# Substitutions in a helical minibinder against a Salipiger DUF968 protein

The starting design is a 64-residue minibinder that rests its first and third helices against a DUF968 domain-containing protein from Salipiger. All structures here are computer models, and every effect on binding is predicted from them rather than measured.

Target sequence: MTLARKTALRTKARIKPVSDKRRKHRASAEGQADMEYMRRVKTLSCCACGKHGQTDAHHCRDLPDFNERGLYTRLPGAGVKSGDRDTIPLCGGPHGCHSLFHEKRAEFHRLHGKDYGFIAPTRAALSSMEIDF

Starting binder: SPLEFFIRVMQEALARPGLSPDQRRLIQETLAAVIRAIAEGREERVPGLQEDFIRRLKEIRRRQ

Most contacts fall on the target's helical stretch from Gly117 to Glu130. The binder's helix 1 meets it with Pro2, Phe5, Phe6 and Val9, the following loop with Arg16, and helix 3 with Gln50, Phe53, Ile54, Leu57 and Arg61. Binder Arg8 also hydrogen bonds to a target loop at Ser45 and Cys46, while binder Glu44, Pro47 and Glu51 lie against a target patch of Leu71, Tyr72 and Arg74.

Each variant is built on the best binder so far, called the reference, and compared with it.

Variant 1 is F5N/R61K. Phe5 sits among target Cys47, Phe118, Pro121 and Thr122. Arg61 hydrogen bonds to the target's Ser127 backbone, touches Glu130 and forms a salt bridge with Asp132. The pair is predicted to leave the binder far less able to bind. No reliable pose emerges, so there are no new contacts to read, and the two effects cannot be separated.

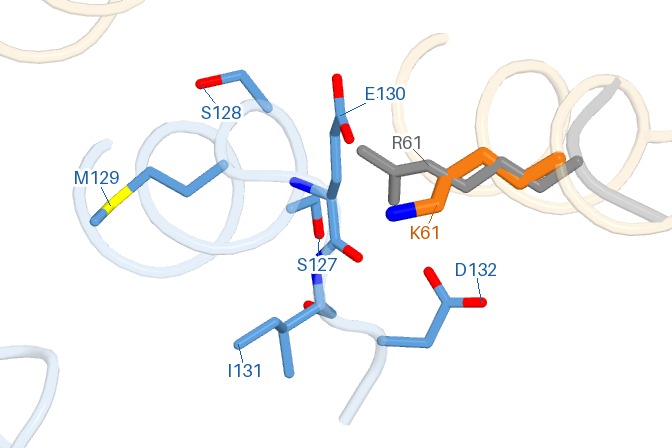
R61K laid onto the earlier pose near target Ser127, Glu130 and Asp132, with the old side chain gray, the new one orange and target residues blue. The close-ups each come from a single predicted structure, whose polar contacts are dashed; the description keeps to bonds found in a majority of the models.

Variant 2 is E43Y/F53W, both in helix 3. Glu43 has no lasting contact with the target, and Phe53 lies against target Ala124. Predicted binding: unchanged, tentatively. Tyr43 stays clear of the target, Trp53 reaches target Ser128 as well as Ala124, and binder Pro47 loses target Leu71. The added bulk seems to bring no net benefit.

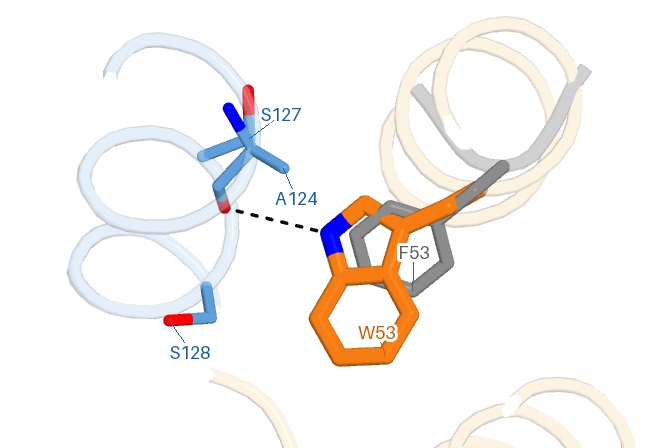
F53W beside target Ala124, Ser127 and Ser128.

Variant 3 is F5V/L57V, shortening the ring that sits by target Phe118 and the leucine on target Ser127. Versus the reference, this is probably the weaker binder, going by the models. Val5 keeps only target Phe118 and Pro121, Val57 touches target Ile131 instead, and binder Arg8 and Arg16 lose their hydrogen bonds to the target. Shorter side chains may seat the binder less snugly, though either substitution could be responsible.

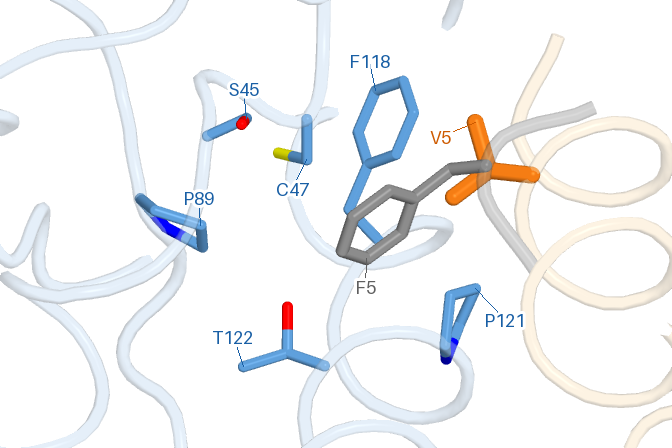
F5V among target Cys47, Phe118, Pro121 and Thr122.

Variant 4 is V9I/P47A. Val9 touches target Ala125, and Pro47 touches target Leu71 and Tyr72. All told, the variant is expected to bind no differently. Ile9 keeps the same partner, while Ala47 makes no persistent contact, which suggests that the proline's contacts are dispensable, unless the two effects cancel.

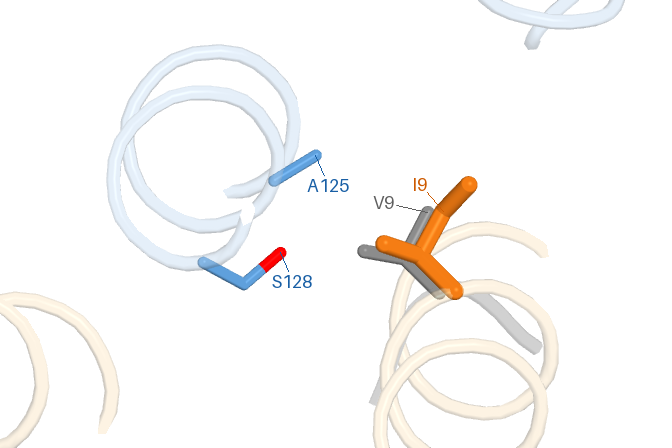
V9I beside target Ala125 and Ser128.

Variant 5 is I27Y, in helix 2, where the isoleucine makes no regular contact with the target. The substitution is predicted to leave the binder less able to bind. Tyr27 reaches target Ser128, but binder Arg16 loses both its hydrogen bond to that residue's backbone and its contact with target Met129. The new ring may displace a more useful interaction than it supplies.

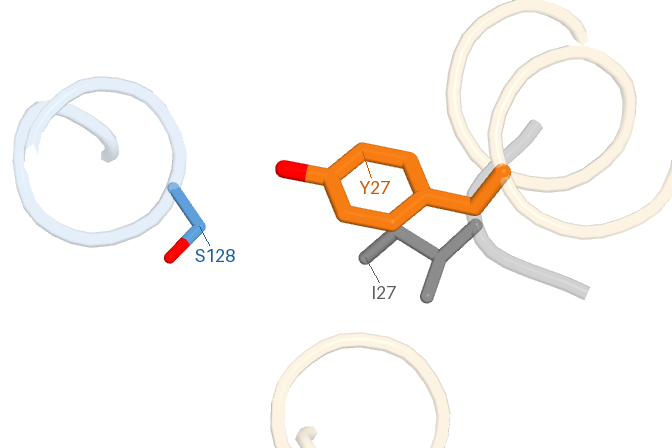
I27Y with target Ser128.

Variant 6 is P2Q/R61H. Pro2 rests on target Gly117 and Phe118, and at the other end of that stretch Arg61 engages target Ser127, Glu130 and Asp132. Computed binding: greatly reduced, tentatively. The models settle on no dependable placement. Disturbing both ends of the interface may be the cause, but the share of each substitution is unknown.

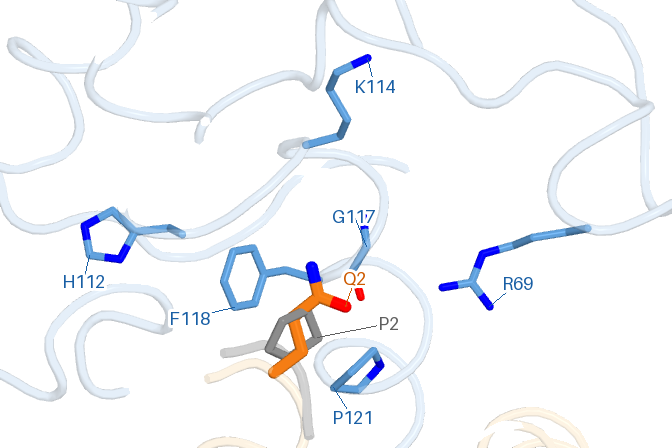
P2Q near target Gly117, Phe118 and Pro121.

Variant 7 is L3M, at a helix 1 position with no stable target contact. Versus the reference, it is modelled as an about equally good binder. Met3 also stays off the target, so exchanging one hydrophobic side chain for another here apparently changes little.

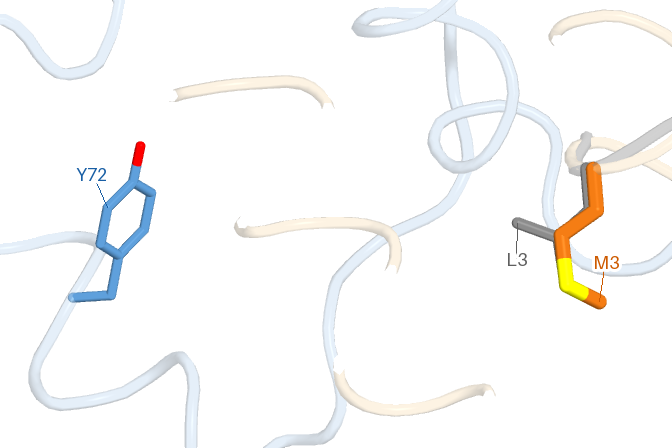
L3M shown with target Tyr72.

Variant 8 is P2I, replacing only the proline on target Gly117 and Phe118. All told, it is predicted to bind more weakly. Ile2 touches the same residues, so the contacts do not explain the drop. Proline's compact ring and restricted backbone may suit the start of helix 1 in a way that hydrophobicity alone cannot match.

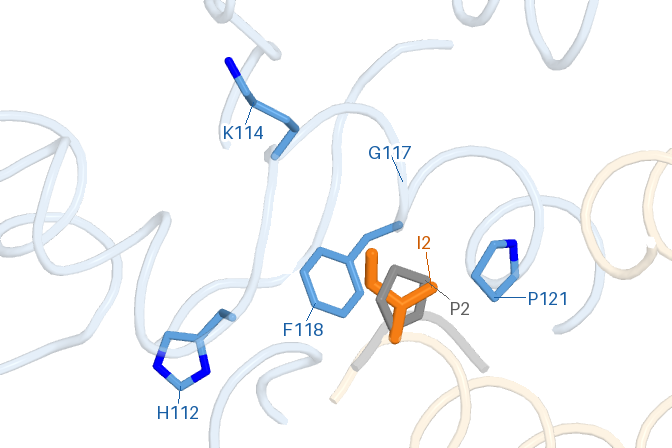
P2I near target Gly117, Phe118 and Pro121.

Variant 9 is F5I/E12H. Phe5 spans target Cys47, Phe118, Pro121 and Thr122, whereas Glu12 has no consistent partner. The pair is expected to leave the binder less able to bind. It adopts a different pose, with Ile5 on target Ala125 and His12 still unengaged. A branched side chain may be unable to locate helix 1 as the ring does, although F5I is not tested alone.

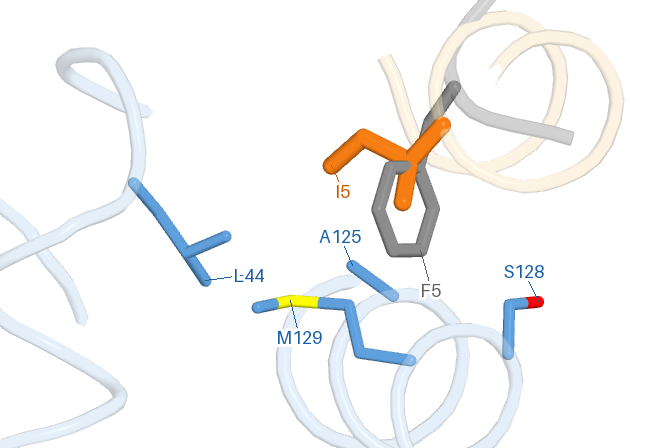
F5I with the old binder laid onto the new pose, near target Leu44, Ala125, Ser128 and Met129.

Variant 10 is L3Q, putting a polar amide in place of a leucine that stays off the target. Predicted binding: improved, tentatively. Gln3 makes no steady contact either, though binder Phe53 now also touches target Ser128. Any benefit looks indirect. Since methionine made little difference, this position may simply prefer a polar side chain. L3Q is carried forward as the new reference.

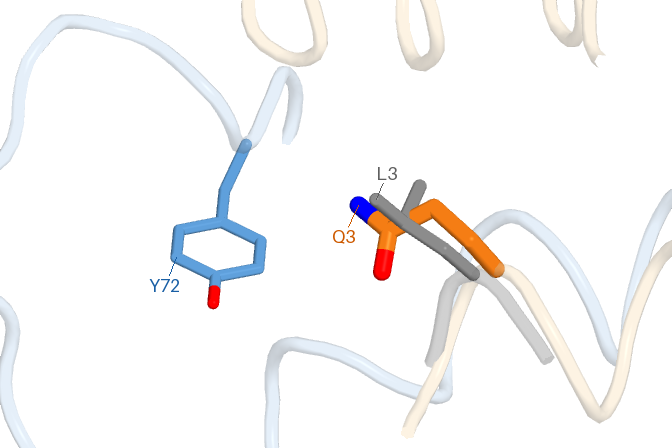
L3Q shown with target Tyr72.

Variant 11 is I54L. Ile54, in helix 3, presses against target Arg123 and Ala124. Versus the reference, the variant is modelled as much the weaker binder. Leu54 retains only target Ala124, and binder Phe53 loses target Ser128. Leucine has the same volume as isoleucine but branches one carbon farther out, so shape probably matters here.

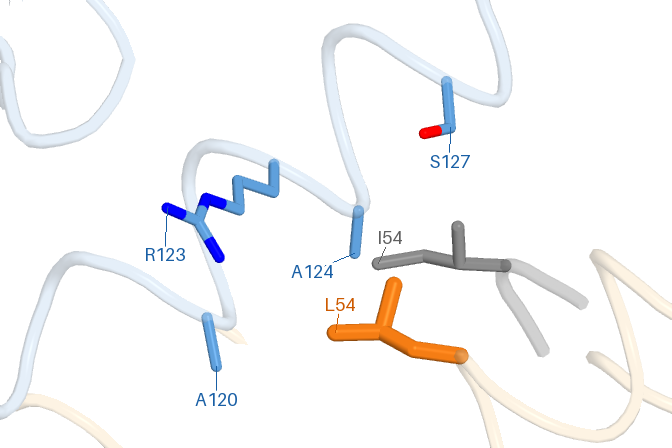
I54L beside target Ala120, Arg123, Ala124 and Ser127.

Variant 12 is P2M, which gives a long, flexible side chain to the position lying on target Gly117 and Phe118. All told, it is computed to bind far more weakly, and no trustworthy pose is found. Together with P2I, this single substitution suggests a need for proline's particular geometry.

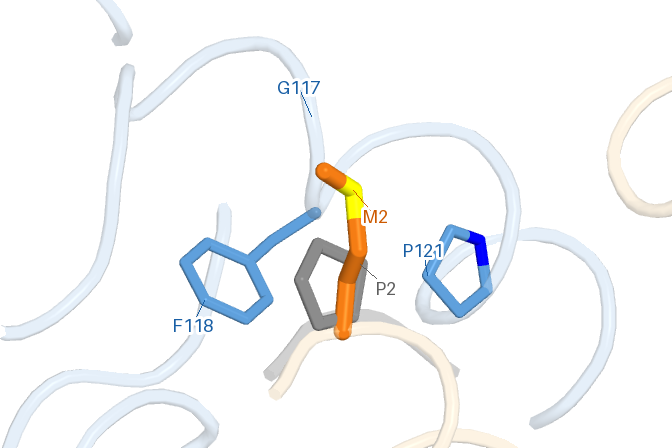
P2M near target Gly117, Phe118 and Pro121.

Variant 13 is F5A. In the current reference, Phe5 touches target Pro89 along with Cys47, Phe118, Pro121 and Thr122. The substitution is predicted to leave the binder far less able to bind. Ala5 keeps only target Phe118, and the pose shifts. Binder Val9 picks up target Ala124, but binder Arg8 loses its hydrogen bonds to the target loop and Phe53 leaves target Ser128. The ring appears to hold other contacts in register as well as making its own.

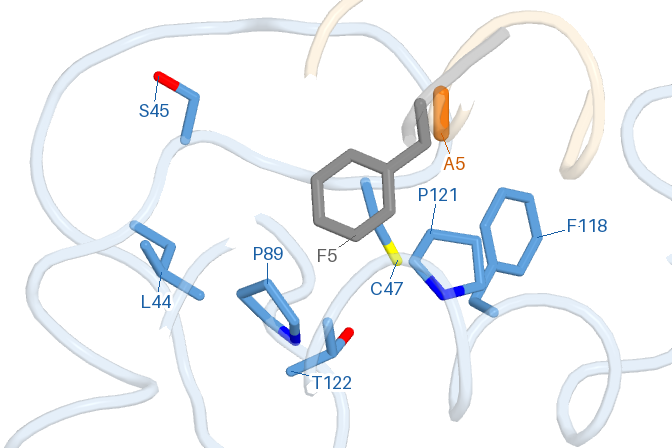
F5A among target Cys47, Pro89, Phe118, Pro121 and Thr122.

Variant 14 is F6W, enlarging the ring that lies on target Pro121 and Ala124. Modelled binding: sharply reduced, tentatively. Trp6 has the same partners, so the contacts offer no explanation. One possibility is that the indole is too bulky for such a close approach between helices.

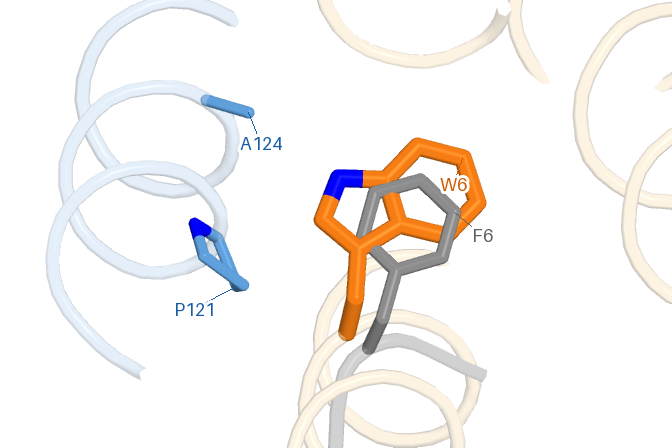
F6W beside target Pro121 and Ala124.

Variant 15 is P47K. In the reference, this helix 3 proline only grazes target Tyr72. The variant is predicted to be the stronger binder of the two. Lys47 lies against target Leu71, and binder Ile54 gains target Ser127. No salt bridge appears for the lysine, so its long hydrocarbon stem may be what helps. Removing a proline could also ease the helix, though alanine, paired with V9I, brought no gain. P47K joins L3Q in the reference.

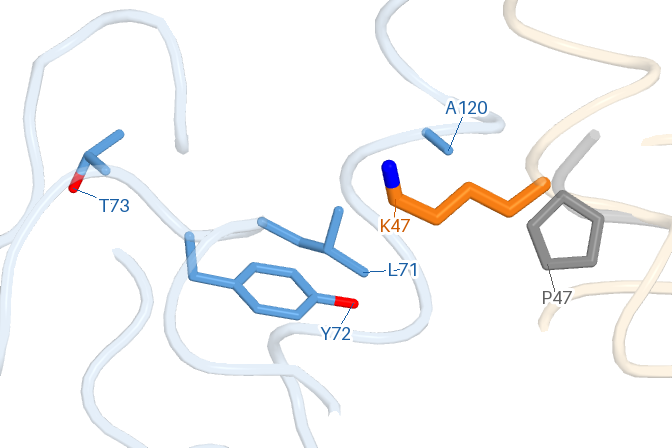
P47K near target Leu71, Tyr72, Thr73 and Ala120.

Variant 16 is F53L, replacing the ring that touches target Ala124 and Ser128. All told, it is expected to bind more strongly. Leu53 only brushes target Ala124, but binder Met10 now reaches that alanine and Arg61 gains a hydrogen bond to target Ser127. A smaller residue may let its neighbours settle closer, which would fit the lack of gain in the tryptophan variant. The reference becomes L3Q/P47K/F53L.

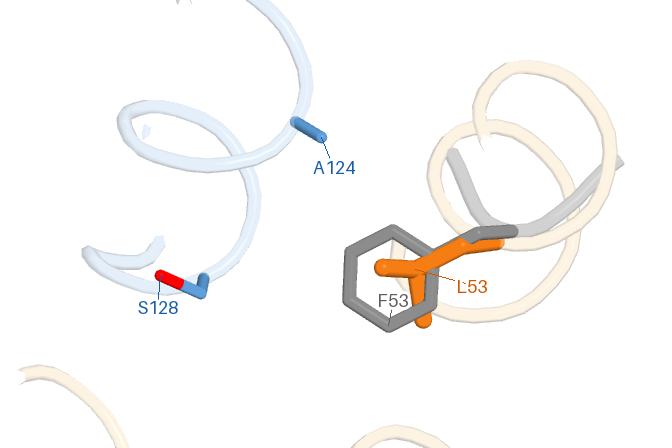
F53L beside target Ala124 and Ser128.

Variant 17 is E12N/I54L. Glu12 now skims target Ser45 and His52, while Ile54 contacts target Arg123, Ala124, Ser127 and Phe133. The pair is predicted to leave the binder much less able to bind, with no convincing pose. I54L is the likelier cause, given its effect alone in variant 11, but E12N may contribute.

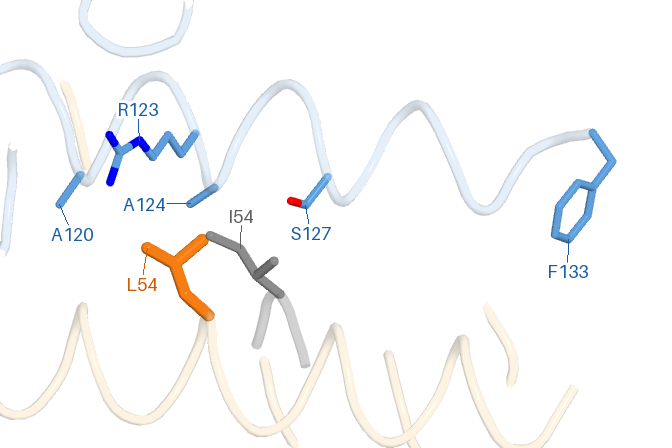
I54L among target Arg123, Ala124, Ser127 and Phe133.

Variant 18 is F5Y, adding a hydroxyl to the ring set among target Cys47, Pro89, Phe118, Pro121 and Thr122. Predicted binding: greatly reduced, tentatively. Tyr5 loses target Pro89 and Thr122, and the recently gained contacts of binder Met10 and Arg61 disappear. With the rest of the binder as it stands, the hydroxyl may be hard to fit into this largely nonpolar site.

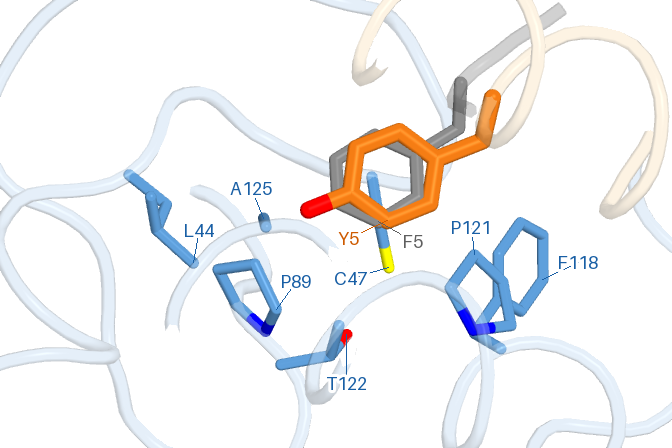
F5Y among target Cys47, Pro89, Phe118, Pro121 and Thr122.

Variant 19 is F5Y/Q50A, combining that same change at Phe5 with a trimming of Gln50, which rests on target Ala120 and Pro121. Versus the reference, the models make this probably the stronger binder. Tyr5 touches target Cys47, Phe118, Pro121 and Thr122, and Ala50 keeps only target Ala120. Binder Lys47 re-establishes contact with target Leu71, while Phe6 and Met10 lose target Ala124. The comparison with variant 18 shows that Q50A helps in the models when Tyr5 is present. Both positions border target Pro121, so removing the glutamine may give the binder room to seat the tyrosine. Q50A is not tested with Phe5, and both substitutions are kept.

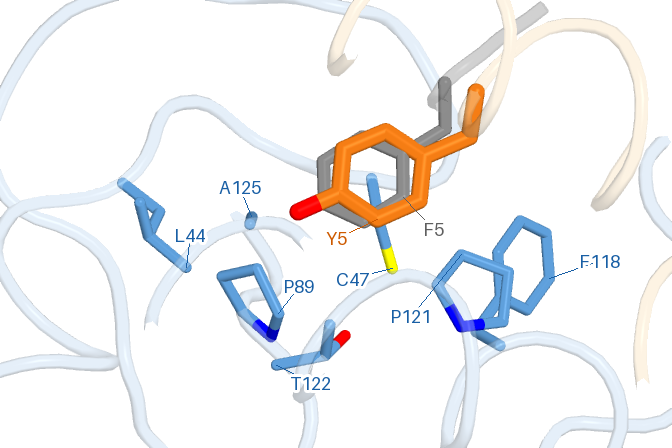
F5Y, in the F5Y/Q50A variant, among target Cys47, Pro89, Phe118, Pro121 and Thr122.

The best design overall is L3Q/F5Y/P47K/Q50A/F53L. It is predicted to bind far better than the starting design, and its interface is modelled with confidence.

Final binder: SPQEYFIRVMQEALARPGLSPDQRRLIQETLAAVIRAIAEGREERVKGLAEDLIRRLKEIRRRQ

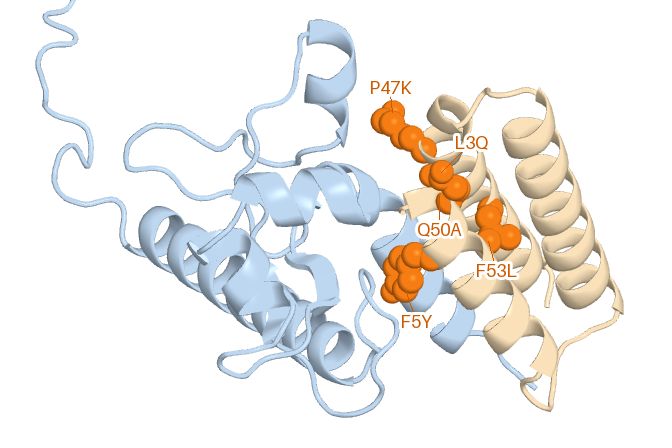
The final complex, with the target pale blue, the binder pale orange and the side chains that differ from the start as orange spheres.

For this target, the predictions favor two helices fitted closely along its Gly117 to Glu130 stretch. On the binder's helix 1, that means proline at position 2, phenylalanine at 6 and an aromatic ring at 5, lodged among target Cys47, Phe118, Pro121 and Thr122. Phenylalanine serves there, and tyrosine is favored only alongside alanine at 50. On helix 3, they favor isoleucine at 54 against target Arg123 and Ala124, leucine at 53, and lysine at 47 beside target Leu71. Off the interface, glutamine is preferred at 3. Binder Arg8 and Arg61 supply polar contacts at the edges, though neither is tested alone.

The predictions argue against replacing Pro2, shrinking the ring at 5, enlarging Phe6, moving the branch of Ile54 or adding a tyrosine at 27. They also favor judging positions 5 and 50 together, since the side chain at one can change what the other tolerates.